Researcher: A binder for this DUF2750 domain-containing protein from Rhizobiaceae faces a mixed surface, with acidic and basic groups beside aromatic ones. How does a nanobody cover it without burying charges that lack partners?

The target is: MSLVAAHTHAFFNEVTQSGFVWTIRDEAGFPTSTNQSNEAAMPFWSSEIRARRIVDQVPAYRGFIPHKLPVEVFLDRWLQGLEQDNVRVGINWSGVRATGFDIAPADVRRRLHSASTR

The starting nanobody is: EVQLVESGGGLVQPGGSLRLSCAASGFDVGFATMYWVRQAPGKGLEWVSEITGYDNTTKYPDSVKGRFTISRDNAKNTLYLQMNSLRPEDTAVYYCAKGNIFLSGGNIQYRGQGTLVTVSS

Modelled complex:
């Protein structure tokens, strides 16, 4: 299993167990990243420690702080708005370049529902 | 296509009240950060209210805080601005505007054509 695949697997397991999702924010709001195909993604992490590592090691995120969300708020409001704005969900981005899989909001919703009914 | 249509402006005396409406189409107003901004004659745009898409937090500058209230009716896909205790300096064209769900502080993607509010005796 690749590191990216392991981080993605951990996201769904950890969120299902804890009931929380983390992102990061500053005074202006929540960051996005755009790939070379002009596709935007917003990062989320399955634990505070994962989010804090990114804030600590990625210069672009200097000055951001972890932001905790109940999974119900994430499912009911945030995924809807991200889908509406055509923004993908960055899953447990890691490393000094904050890289990882980006997944469509509908797929994230489906996988969280599937994991919670096991 | 995103469209925003403001209404409810008019002439009102100082101390009076108006409720502005913004009919939205092409997106769900309940899942966007929405703004009211205004432009007084000969002046630039001034932000006057915000309701965030991600948690419904409302924000106001000191100039209108306590007098203006932003709200929305998601079933009607409509944004509102209740303006109370109106003053002559509130005279402006008022615009409804859409930002992204997760941005705060005036990152406007779309705005409407505006509705004129005149506060005069």
């Amino acid at each position: 299993m690749s590191l990216v695949a392991a981080h993605t697997h951990a996201f769904f397991n950890e969120v299902t167990q804890s009931g929380f999702v983390w992102t990061i924010r500053d005074e202006a709001g929540f960051p996005t990243s755009t790939n070379q195909s002009n596709e935007a993604a917003m990062p989320f992490w399955s634990s505070e420690i994962r989010a804090r590592r990114i804030v600590d090691q990625v210069p672009a995120y200097r000055g951001f702080i972890p932001h905790k969300l109940p999974v119900e708020v994430f499912l009911d409001r945030w995924l809807q708005g991200l889908e509406q704005d055509n923004v993908r969900v960055g899953i447990n981005w890691s490393g000094v370049r904050a890289t990882g899989f980006d997944i469509a909001p509908a797929d994230v919703r489906r996988r969280l529902h599937s994991a919670s009914t096991r | 296509e995103v469209q925003l249509v403001e209404s409810g402006g008019g002439l009102v005396q100082p101390g009076g009240s108006l409720r502005l409406s913004c009919a939205a189409s092409g997106f769900d107003v309940g899942f966007a950060t929405m703004y009211w901004v205004r432009q007084a004659p000969g002046k630039g745009l001034e932000w006057v209210s915000e309701i965030t898409g991600y948690d419904n937090t409302t924000k106001y500058p000191d100039s209108v805080k306590g007098r203006f209230t932003i709200s929305r009716d998601n079933a009607k896909n409509t944004l509102y601005l209740q303006m109370n205790s109106l003053r002559p300096e509130d005279t402006a064209v008022y615009y409804c505007a859409k930002g992204n769900i997760f941005l705060s502080g005036g990152n406007i993607q779309y705005r409407g054509q505006g509705t004129l509010v005149t506060v005069s005796s």

Modeller: The structures and outcomes are all computed rather than measured, with binding predicted from a model's score for the interface. Numbering is sequential, not by an antibody scheme. CDR1 and CDR2 mainly meet the target helix from D76 to D85, while CDR3 spans that helix and the target loop around A28 and F30. Each round is compared with the parent sequence, the best design so far.

Researcher: The first round is Y54->R, in CDR2. The tyrosine lies against target F30 and W78, with a backbone hydrogen bond to W78.

Modeller: It is predicted to bind far worse, with no reliable bound structure. A charged, flexible chain probably substitutes poorly for a ring on this aromatic patch.

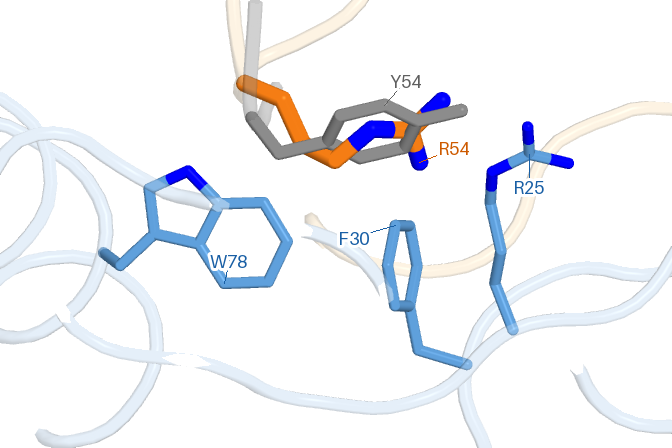
Y54->R near target R25, F30 and W78, with the old side chain gray, the new one orange and target residues blue. In every panel, a dashed line is a polar contact in that particular model; the description keeps to bonds found in a majority of the models.

Researcher: What about F31->Y + N56->D? In CDR1, F31 touches target R77 and Q80 and has a backbone hydrogen bond to Q84. In CDR2, N56 hydrogen-bonds to target R77.

Modeller: The pair is predicted to improve binding and enters the parent sequence. D56 forms a salt bridge with target R77. Y31 keeps the packing but loses the backbone bond, and binder G30 loses its own to target R77. Charge pairing plausibly helps, though this round cannot separate the two changes.

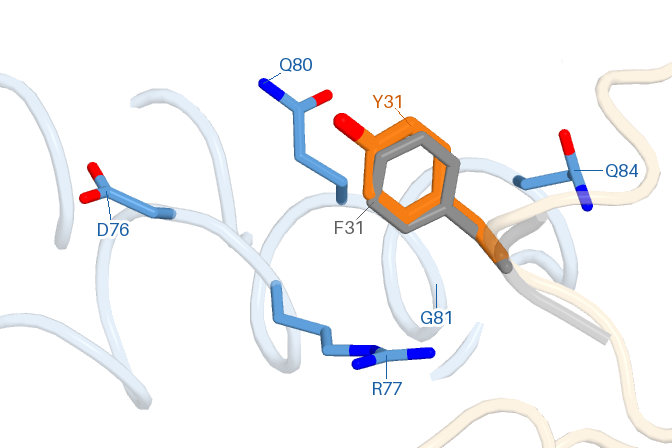
F31->Y with target D76, R77, Q80, G81 and Q84.

Researcher: And G30->E, where the CDR1 glycine only grazes target R77?

Modeller: That is predicted to be neutral, so glycine stays. E30 makes a backbone hydrogen bond to target R77, while binder F27 loses contact with target Q84. The effects may cancel.

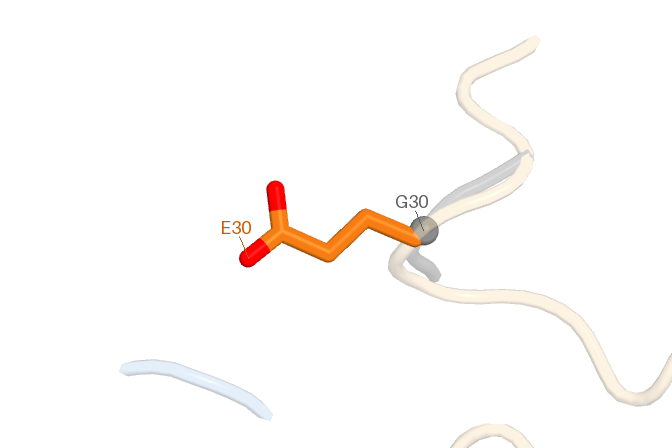
G30->E, with no target residue close enough to draw.

Researcher: G53 in CDR2 has a backbone hydrogen bond to target R77. How does G53->Y fare?

Modeller: It is far inferior by the score. The bond persists and the ring reaches target R77, W78 and G81. However, binder Y31 loses target R77, and target L82 trades binder F102 for I101. The added bulk seems to displace its neighbours.

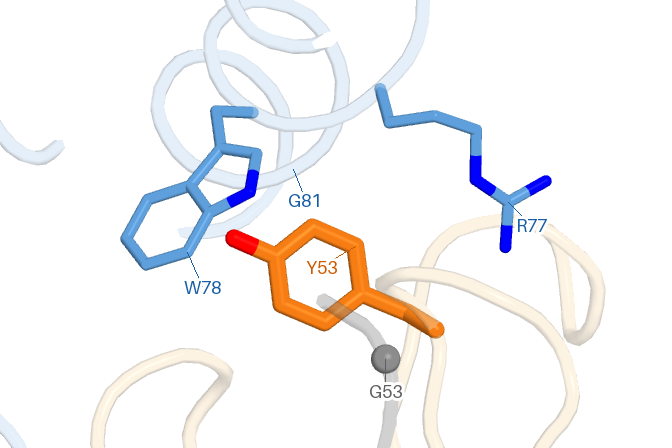
G53->Y with target R77, W78 and G81.

Researcher: What does Y54->V do, replacing the ring against target F30 and W78?

Modeller: It gives a poorer predicted binder. Valine touches target W78 and its backbone bond shifts to R77, but the F30 contact disappears. It is probably too short to span both aromatics.

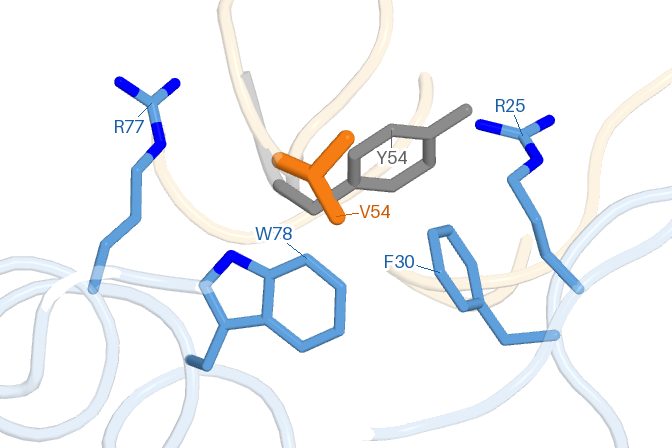
Y54->V with target R25, F30, R77 and W78.

Researcher: Binder Y31 rests on target R77 and Q80. What about Y31->H?

Modeller: The change is predicted to be deleterious. Histidine keeps both contacts and adds a backbone hydrogen bond to target Q84, so the contacts do not explain the decline.

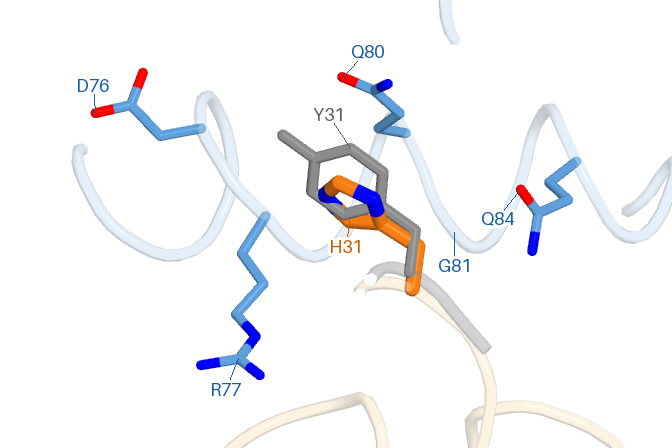
Y31->H with target D76, R77, Q80, G81 and Q84.

Researcher: And F27->S, where the CDR1 ring leans on target Q84?

Modeller: It is predicted to bind worse. Serine scarcely reaches that glutamine, which suggests the ring supplies useful packing or supports the loop.

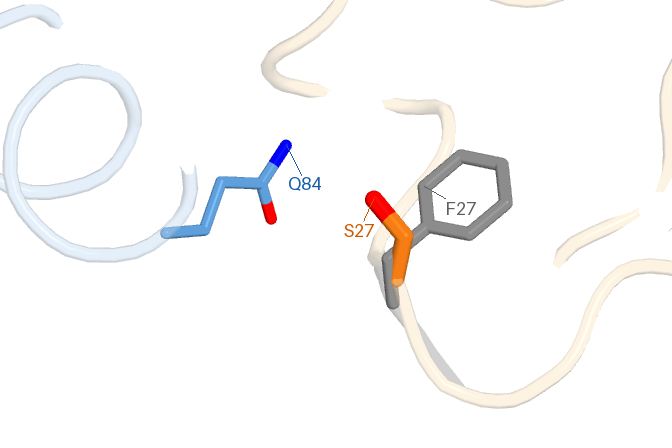
F27->S with target Q84.

Researcher: How about Y31->Q, again at the tyrosine lying on target R77 and Q80?

Modeller: It is inferior by the score. Glutamine keeps those contacts and adds a hydrogen bond to target Q80 and a backbone one to Q84. Binder D28 and G30 gain bonds to target Q80 and R77 respectively, while binder F27 leaves target Q84. Extra hydrogen bonds, which compete with water, may not make up for a broad ring.

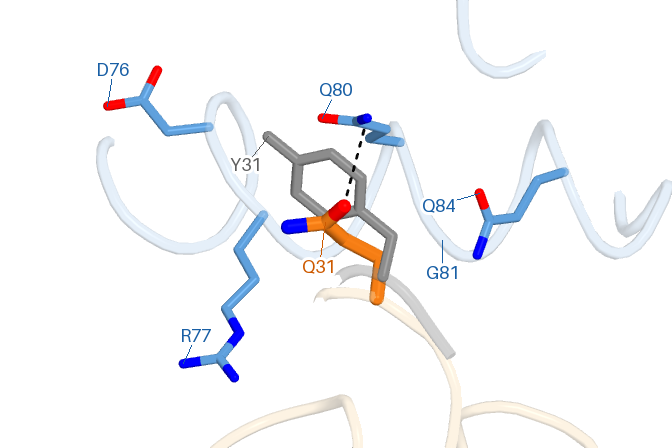
Y31->Q with target D76, R77, Q80, G81 and Q84.

Researcher: Y31->T + Y54->V replaces both tyrosines, one on target R77 and Q80, the other on target F30 and W78.

Modeller: Together they are predicted to impair binding severely, and the nanobody cannot be placed with confidence. The valine was unfavorable alone, and threonine probably compounds the loss of aromatic surface.

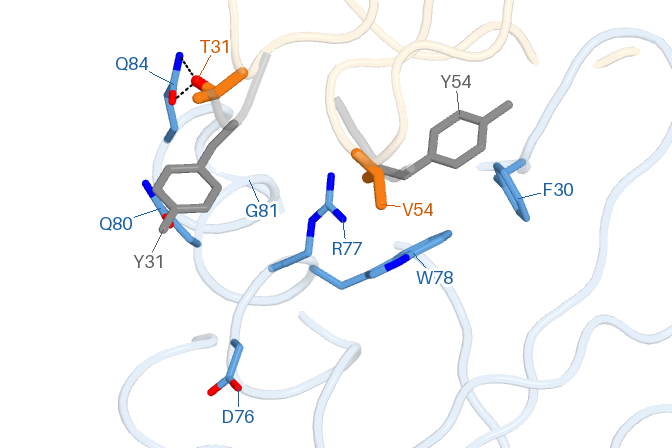
Y31->T + Y54->V with target F30, D76, R77, W78, Q80, G81 and Q84.

Researcher: In CDR3, K98 forms a salt bridge with target D85. What follows from K98->H?

Modeller: A much poorer predicted binder, with no trustworthy complex. Histidine is shorter and mostly uncharged, so it probably cannot sustain that pairing.

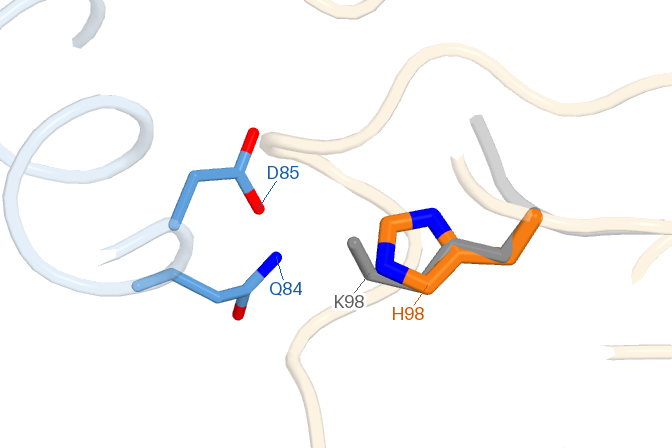
K98->H laid onto the parent's pose, with target Q84 and D85.

Researcher: And D56->S, at the binder aspartate paired with target R77?

Modeller: It is predicted to be strongly deleterious. Serine hardly meets the arginine, although binder G30 regains its backbone bond to it. This single change supports the inference that the salt bridge matters.

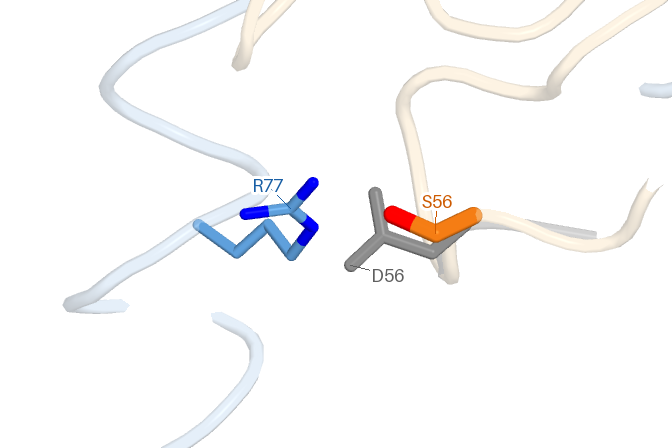
D56->S with target R77.

Researcher: L103 in CDR3 only brushes target A28 and F30. What does L103->R do?

Modeller: It is superior by the score and joins the parent sequence. Arginine forms a salt bridge with target D26 and lies along A28 and G29. Its reach and charge appear to suit this acidic loop.

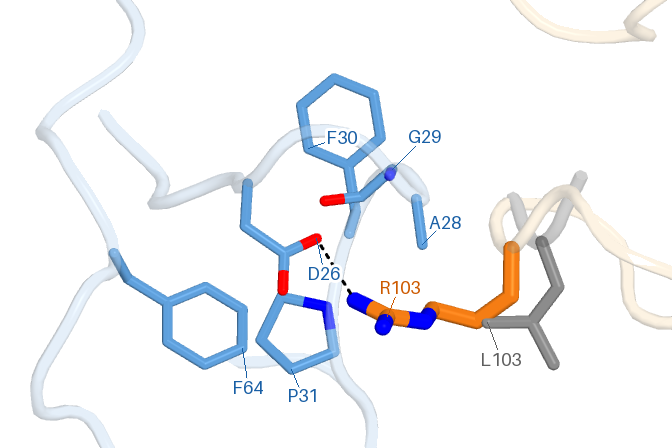
L103->R with target D26, A28, G29, F30, P31 and F64.

Researcher: What about G53->Q, at the glycine with a backbone bond to target R77?

Modeller: It is predicted to bind far worse, and no dependable arrangement emerges. As with tyrosine, there may be too little room for a side chain.

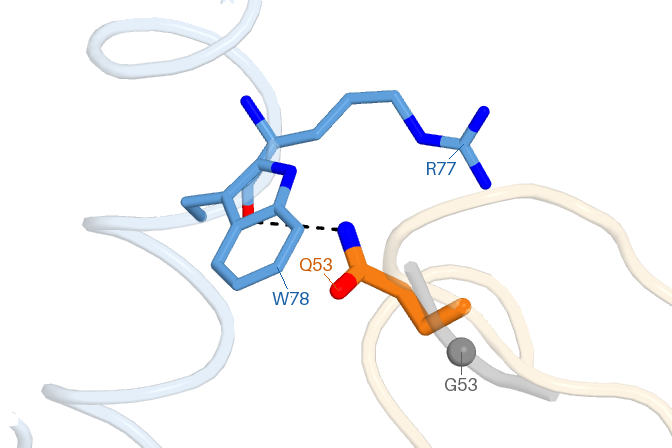
G53->Q with target R77 and W78.

Researcher: And Y54->D, where the ring still covers target F30 and W78?

Modeller: That is far inferior by the score. Aspartate touches both and has a backbone hydrogen bond to target R77, but shielding a carboxylate from water against aromatic rings is probably costly.

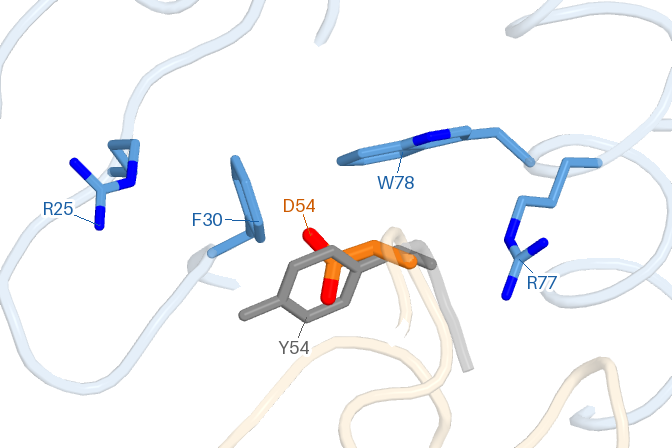
Y54->D with target R25, F30, R77 and W78.

Researcher: D55 in CDR2 makes only glancing contact with target R77. How does D55->R compare?

Modeller: It is predicted to impair binding greatly, leaving the complex uncertain. Reversing the charge near that arginine may cause repulsion, even from a position with little direct contact.

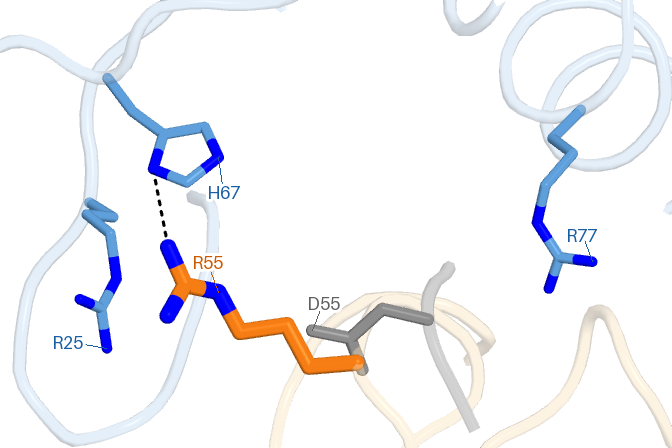
D55->R with target R25, H67 and R77.

Researcher: I101 in CDR3 sits on target G81, with a backbone hydrogen bond to D85. What about I101->F?

Modeller: It is predicted to be highly beneficial and is carried into the parent sequence. Phenylalanine keeps both interactions and extends to target R77 and W78, probably filling space that the target's glycine leaves on the helix. Binder Y31 gains contact with target G81 and a backbone bond to Q84, and binder Y54 hydrogen-bonds to target R25. Meanwhile, binder F27 loses its packing and K98 its salt bridge.

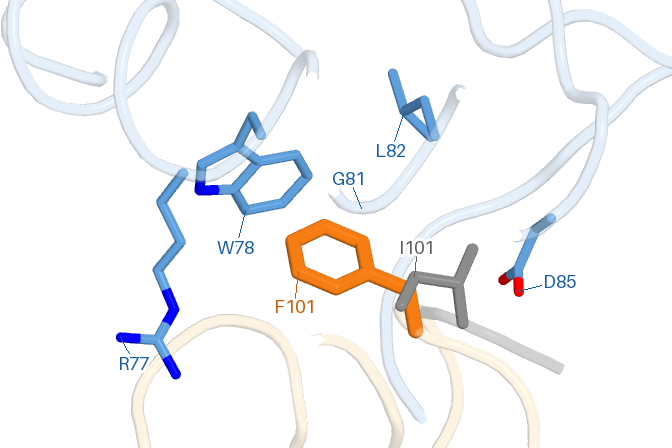
I101->F with target R77, W78, G81, L82 and D85.

Researcher: And G53->R, with the glycine still making its backbone bond to target R77?

Modeller: The variant is a far poorer predicted binder, without a credible docked structure. Crowding is again plausible, or the loop may need a backbone shape that glycine adopts most easily.

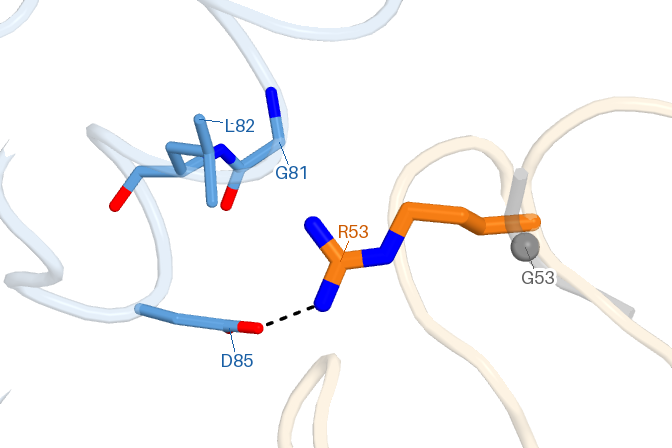
G53->R with target G81, L82 and D85.

Researcher: Which design ranks highest overall?

Modeller: The one carrying F31->Y + N56->D + I101->F + L103->R. It is predicted to bind far better than the start, with a confidently modelled interface.

Its sequence is: EVQLVESGGGLVQPGGSLRLSCAASGFDVGYATMYWVRQAPGKGLEWVSEITGYDDTTKYPDSVKGRFTISRDNAKNTLYLQMNSLRPEDTAVYYCAKGNFFRSGGNIQYRGQGTLVTVSS

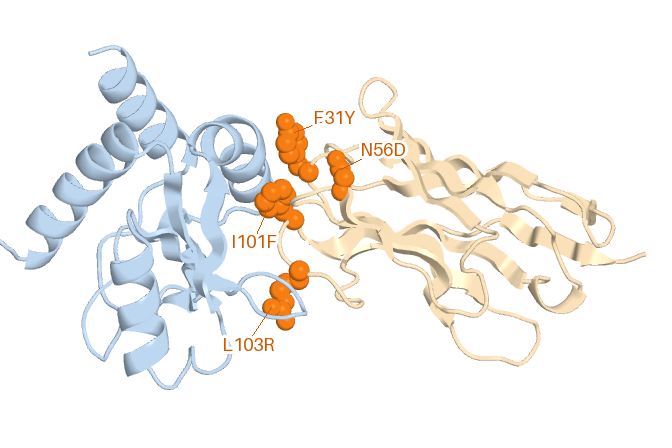
The final complex, with the target pale blue, the binder pale orange and side chains that differ from the start as orange spheres.

Researcher: So what does this target want from a binder?

Modeller: The predictions favor aromatic packing flanked by matched charges. On the binder, that means phenylalanine at 101 over target G81, tyrosine at 54 across target F30 and W78, and a broad ring at 31 on target R77 and Q80. They also favor an acid at 56 for target R77 and arginine at 103 for target D26. Binder F102 and S104 pair backbone to backbone with target F30 and A28, though no round varies them.

The predictions disfavor bulk at binder G53, small or charged residues at 54, smaller polar ones at 31, and arginine at 55. Binder F27 and K98 outrank their tested replacements, although their contacts are absent from the final model. Added contacts alone do not ensure better predicted binding: the side chain apparently has to suit both the space and the chemistry it meets.